The target is a peptidase S24/S26A/S26B/S26C domain-containing protein from Bacteroidales. Its site offers strands for backbone pairing, an aromatic patch and flanking charges.

Target sequence: MADIDDLKQFRPVIDLNAELVRHPEATFYGRVAGDSLSDAGLHDGDVLVIDRSLEPSDGSLVVCFADGEFRAGYMSVRRDGVWLVPAAGDRGAVRLDGEGRVPVWGVVTYVIKNVSP

Starting minibinder, 93 residues: PPEGAEEITMEEAPDIIEEIRKELEKEGKPVNLPPRQIFKEDEYFVTLEMPVGEGLSLILQLPKSDDTKLWKEDGNYYLEYKGKIYKIKQYKQ

The predicted pose of the binder on its target:
Amino acid sequence: MADIDDLKQFRPVIDLNAELVRHPEATFYGRVAGDSLSDAGLHDGDVLVIDRSLEPSDGSLVVCFADGEFRAGYMSVRRDGVWLVPAAGDRGAVRLDGEGRVPVWGVVTYVIKNVSP
Amino acid sequence: PPEGAEEITMEEAPDIIEEIRKELEKEGKPVNLPPRQIFKEDEYFVTLEMPVGEGLSLILQLPKSDDTKLWKEDGNYYLEYKGKIYKIKQYKQ
Repeated sequence: MADIDDLKQFRPVIDLNAELVRHPEATFYGRVAGDSLSDAGLHDGDVLVIDRSLEPSDGSLVVCFADGEFRAGYMSVRRDGVWLVPAAGDRGAVRLDGEGRVPVWGVVTYVIKNVSP
Repeated sequence: PPEGAEEITMEEAPDIIEEIRKELEKEGKPVNLPPRQIFKEDEYFVTLEMPVGEGLSLILQLPKSDDTKLWKEDGNYYLEYKGKIYKIKQYKQ
């Protein structure tokens, strides 16, 4: 008779919903259009899985709301503050820490890329 | 265009949708499906892709009910809950 631990080996090795949607009530999806985000490694047709229940850390891919729009990039801890990178330049940079910060809206946990031509 | 719509920001729209989901859950409506919802629109949800920034769209997903609507009209995005209509301010305007 198989016990419960033996039955676990019959589960699929990859269950995409279980892997991608850990917090369904806090999970949102984005899509990248065009090449304007290519400096962040995000390309046309990429699907972003965004979890709003997670705390970001240095190197997290994140989404924030700044100047009337959503922006995506990496959280970068620098000597002069925490920033969303890449930026359009220092003067247009989005700051993620300190007073007047732009809060992180969500952490991107997965980028689903269609690499088919 | 719908009459009497309240204008909201793109940041506010997901929050309002989340509050609607919570209310529908209290009414016993299904607000999340088992593991396949990420890859399939079905009879339980309305799904729209809304541009929200340079090169970026969000997927808005609202449970279907007699009290809920989510639609695009003349380039604008709208949601309705229990007769209240919201117009989502576009990022370029």

The binder's G55, S57, I59 and V52 pair backbones with target A33, R31, Y29 and F70 respectively, while its first helix lies against target F28, F65, F70 and W105. All structures and binding outcomes here come from prediction rather than experiment. Mutations are always in the binder, and each candidate is built on and compared with the best design so far.

The first candidate combines E18D, R21E and G55S. E18 and R21 graze target E25 and P24, and G55 pairs with target A33. The predicted consequence is that binding worsens greatly. The pose changes: D18 and E21 make no lasting contact, and S55 adds packing on target L37. This loop may need glycine's flexibility, though the helix mutations could also be responsible.

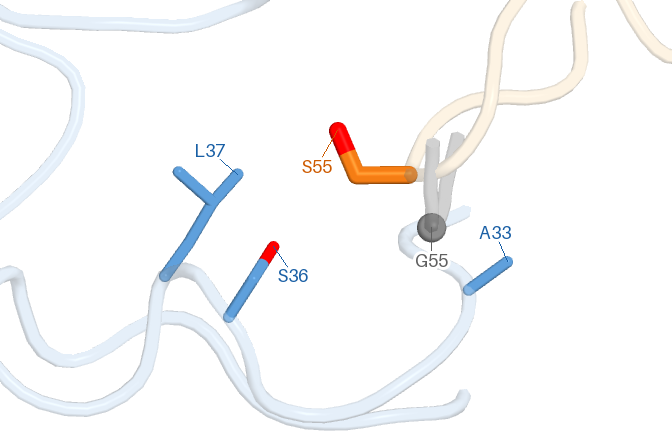
G55S beside target A33, S36 and L37, with the old side chain gray, the new one orange and target residues blue. Throughout, dashed lines are the polar contacts of just the one model drawn; the text counts only contacts that most of the models share.

Next come E11Q, E18D and R21Y, where E11 rests on target F65 and the other two barely reach the target. Introducing them keeps predicted affinity about level. Q11 adds target W105, D18 brushes target F28, and Y21 has no steady partner, so little of value seems to be exchanged.

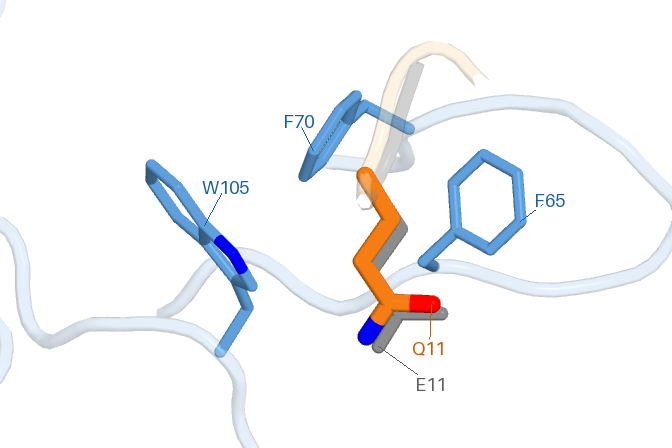
E11Q with target F65, F70 and W105.

P35I and F39D alter loop residues without stable contacts, while I59F alters a strand residue lying on target Y29. What they produce is tighter modelled binding. I35 packs against target Y29 and I112, D39 forms a salt bridge with target R31, and F59 keeps its backbone bond while covering target Y29, G30 and R31. These gains presumably outweigh the packing lost by binder E49 on target R31 and binder L58 on target F70. None is isolated, and all three are carried forward.

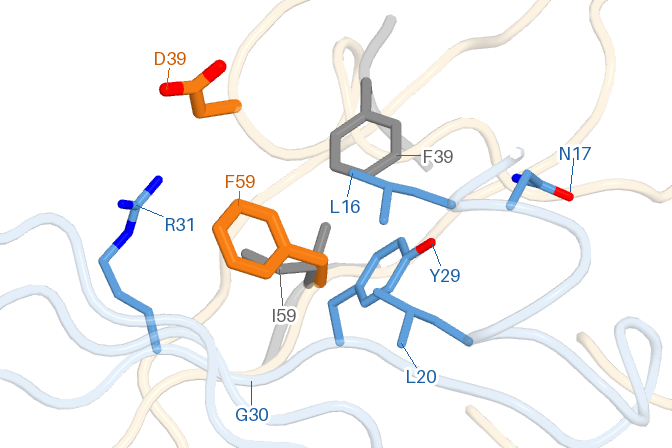
I59F and F39D with target Y29, G30 and R31.

E18 now lies against target A26 and F28 and bridges to target R52, whereas K40 has no steady contact. Carrying E18M and K40E, the binder is expected to bind much like the best design so far. M18 packs against all three of those target residues, perhaps offsetting the lost salt bridge, while other contacts come and go.

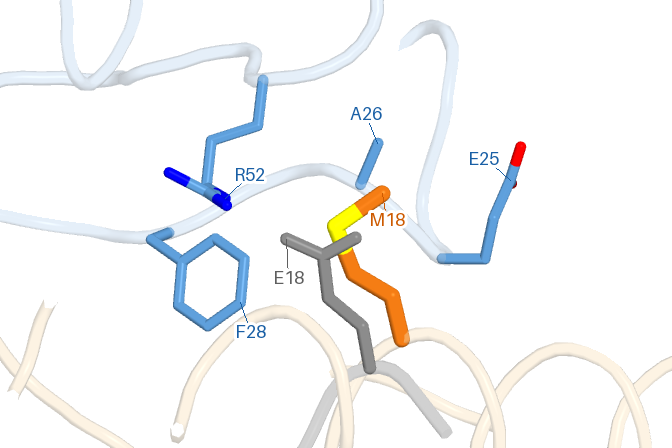
E18M with target A26, F28 and R52.

E25A changes a residue without a steady partner. L33P changes one that packs against target T27 and Y29 and hydrogen-bonds through its backbone to target N17 and Y29. With this pair, predicted binding holds. P33 only skims the target, but A25 meets target E25, and new hydrogen bonds from binder N32 and I35 may compensate.

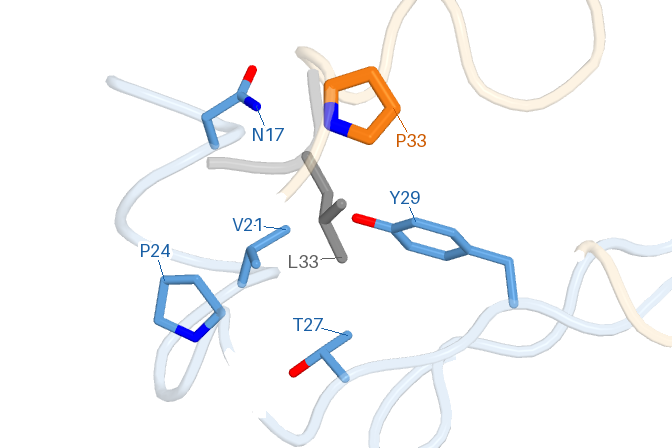
L33P with target N17, T27 and Y29.

Now take L33G, L58K and Q61N. L33 and Q61 both lean on target Y29, and L58 on target W105. Introducing these mutations sharply lowers predicted affinity. No reliable pose emerges, so new contacts cannot be read. A charge facing the aromatic patch is a plausible cause, as is a loop loosened by glycine.

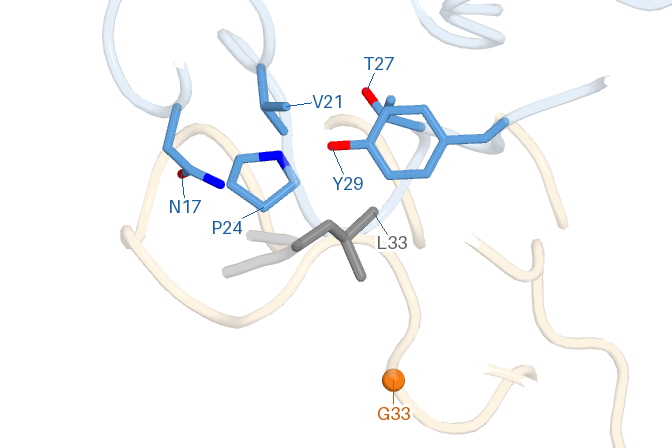
L33G, laid onto the earlier design's pose, with target N17, T27 and Y29.

E11Q and Q61Y replace residues resting on target F65 and Y29 respectively. What results is essentially unaltered binding in the model. Both contacts persist, and Y61 adds a hydrogen bond to the backbone of target T27, which may merely repay the cost of displacing water.

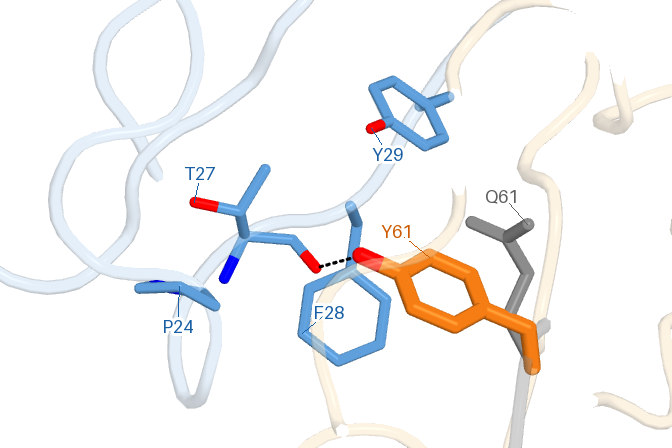
Q61Y with target T27 and Y29.

I35 sits against target Y29 and I112, and G55 pairs with target A33. Carrying I35M and G55V, the binder is predicted to be far weaker than the best design so far. It cannot be placed on the target with confidence. Both candidates that replace G55 fare badly, suggesting a need for glycine, although neither changes it alone.

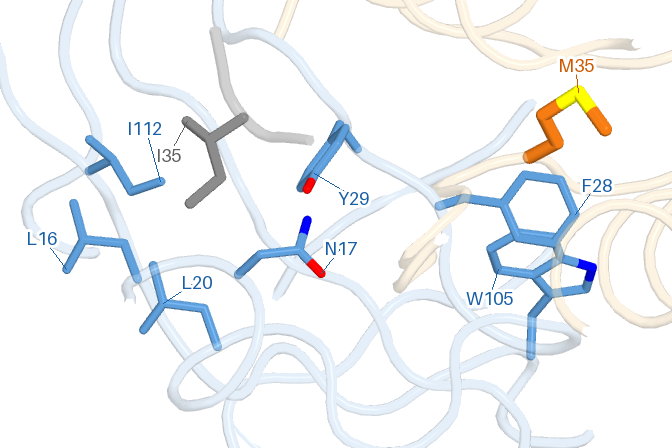
I35M, laid onto the earlier design's pose, with target L20, Y29 and I112.

D15F, E18D and E49N each alter a salt bridge: D15 and E18 pair with target R52, and E49 with target R31. The computed consequence is that binding worsens. F15 packs against target R52, but all three bridges disappear, and binder I17 and R21 also lose contacts. Poorer charge pairing with the arginines is the likely cost. Aspartate keeps glutamate's charge but may lack the reach.

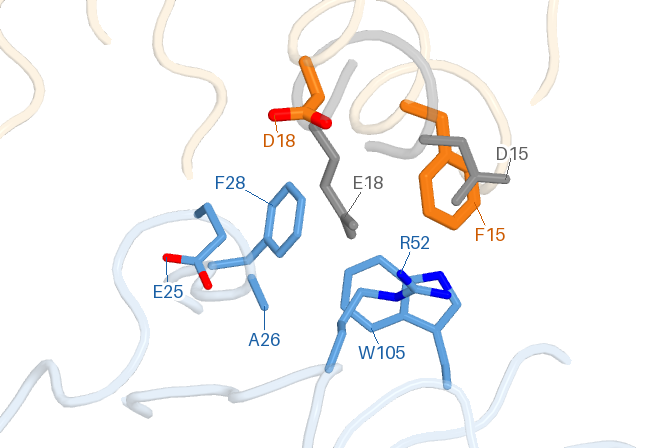
E18D and D15F with target E25, F28 and R52.

Consider P14W and D15L, in the helix. P14 touches target F28 and W105, and D15 bridges to target R52. Introducing both leaves expected affinity about the same. W14 additionally reaches target F70, while L15 hardly meets the arginine, so added packing may balance a lost bridge.

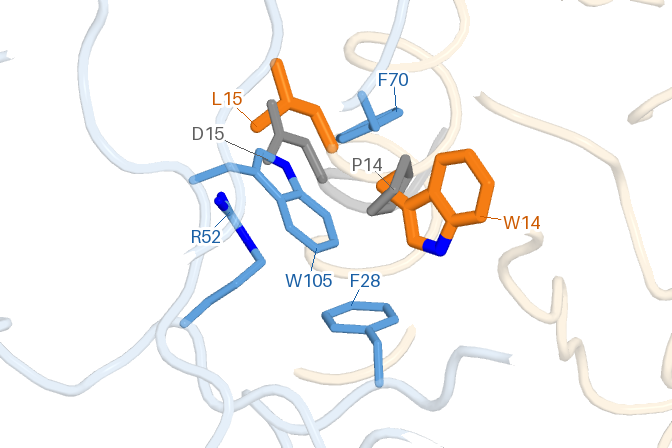
P14W and D15L with target F28, R52, F70 and W105.

E54D shortens a loop residue that touches target S36 and makes a backbone hydrogen bond to target E69. L60S changes a strand residue with no steady target contact. What they produce is much weaker predicted binding. The pose shifts, leaving D54 and S60 with only glancing contacts. L60 may support the binder's own fold, but its effect cannot be separated from that of E54D.

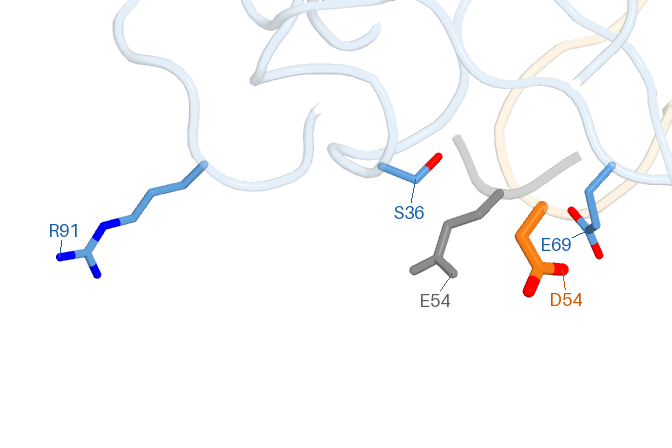
E54D with target S36, E69 and R91.

E11Q, D15L and L33A revisit residues that contact, in turn, target F65, target R52 and the surface around target Y29. Carrying them, the binder is predicted to be no different from the best design so far. Q11 keeps its packing, L15 loses the bridge, and A33 retains only the backbone bond to target Y29. New packing by binder I35 on target N17 and V21 may compensate.

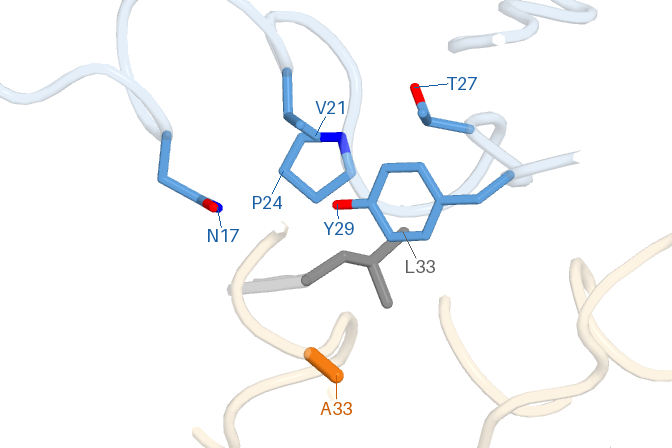
L33A with target N17, T27 and Y29.

The next candidate has E11Y, D39G and L58I. E11 and L58 lie on target F65 and W105, and D39 bridges to target R31. Here, modelled binding worsens. Y11 adds target P103 and W105, and I58 adds target F28 and F70, but G39 loses the bridge and binder Q61 leaves target Y29. The bridge may matter more than the added packing, though no candidate tests it alone.

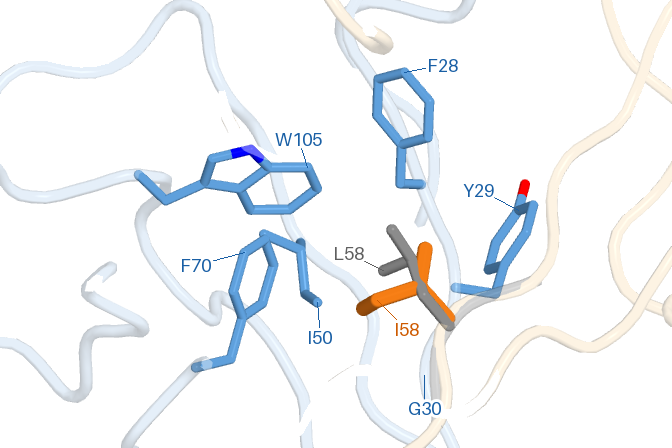
L58I with target F28, F70 and W105.

P14F and L33P act on the helix proline facing target F28 and W105 and the loop leucine facing target N17, T27 and Y29. Introducing them raises predicted affinity. F14 spans target F28, F70 and W105, binder T9 and E11 gain aromatic contacts, and P33 keeps only the backbone bond to target Y29. Filling the aromatic patch is a reasonable explanation, yet W14 reached the same residues without a gain when paired with D15L. Ring size or the accompanying mutation may make the difference. Both mutations are carried forward.

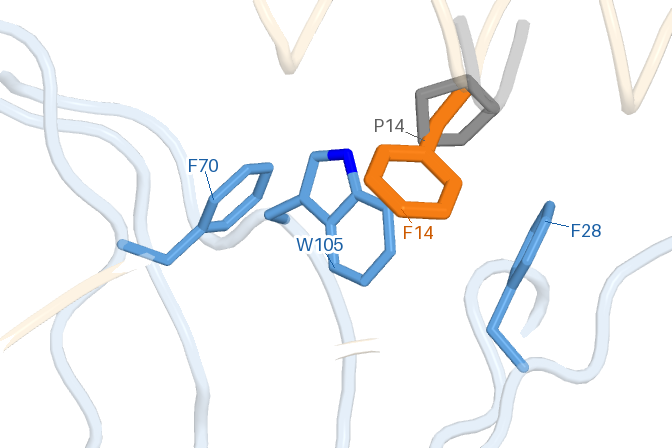
P14F with target F28, F70 and W105.

E25K reverses a binder charge lying close to the target's own E25, and L56M changes a strand residue on target F70. What follows is little change in computed binding. K25 forms a salt bridge with that glutamate and M56 adds target R71 and A72, while binder I35 loses target I112. The contacts do not readily explain the lack of gain.

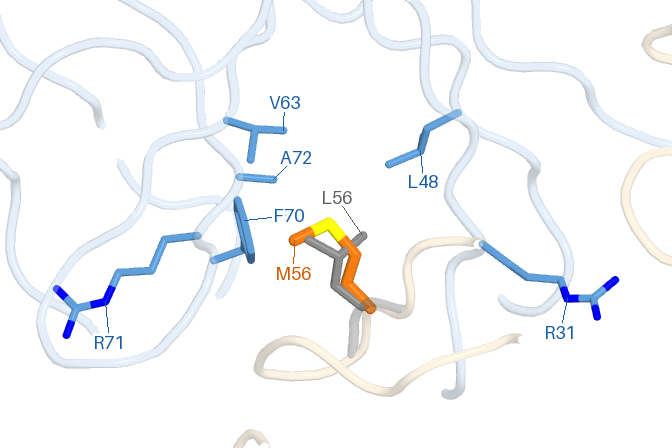
L56M with target F70, R71 and A72.

I17 touches target F28, E49 bridges to target R31, and L56 rests on target F70. Carrying I17L, E49D and L56T, the binder is expected to be weaker than the best design so far. L17 and T56 keep their partners, but D49 loses its bridge, and binder T9, M10 and F14 each lose an aromatic contact. A shorter acid and a less snug helix probably contribute.

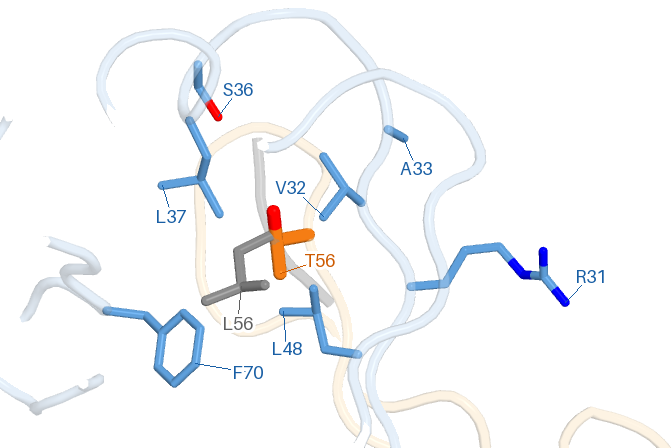
L56T with target R31, L48 and F70.

The best design overall carries P14F, L33P, P35I, F39D and I59F. It is predicted to bind far better than the start, with a confidently modelled interface.

Final sequence: PPEGAEEITMEEAFDIIEEIRKELEKEGKPVNPPIRQIDKEDEYFVTLEMPVGEGLSLFLQLPKSDDTKLWKEDGNYYLEYKGKIYKIKQYKQ

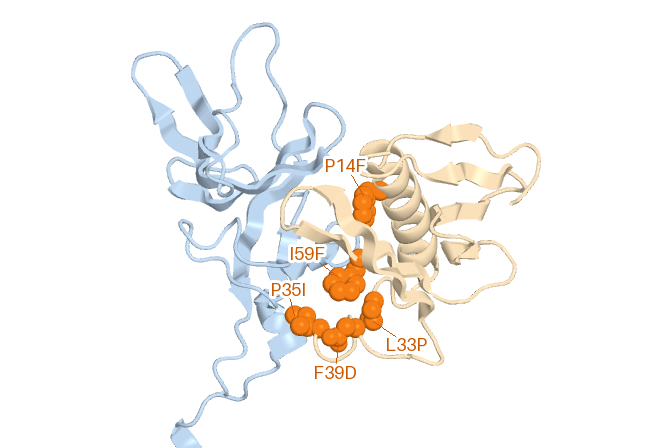
The whole final complex, with the target pale blue, the binder pale orange and side chains that differ from the start as orange spheres.

Against this target, the predictions favor backbone pairing through binder V52, G55, S57 and F59, with hydrophobic packing on either side. Binder M10, F14, L56 and L58 supply nonpolar side chains for the patch formed by target F28, F65, F70 and W105, while an aliphatic residue at binder position 35 and an aromatic one at 59 cover target Y29. They also favor acids at binder positions 39 and 49 for target R31, with glutamate's length at 49. Binder D15 and E18 serve target R52, and either seems replaceable if the other stays. Binder positions 11, 25 and 33 tolerate some variety.

The changes to avoid, all inferred from combined mutations, are replacing binder G55, placing a charge at 58, making L56 or L60 small and polar, shortening E54, and removing the salt bridges to target R31.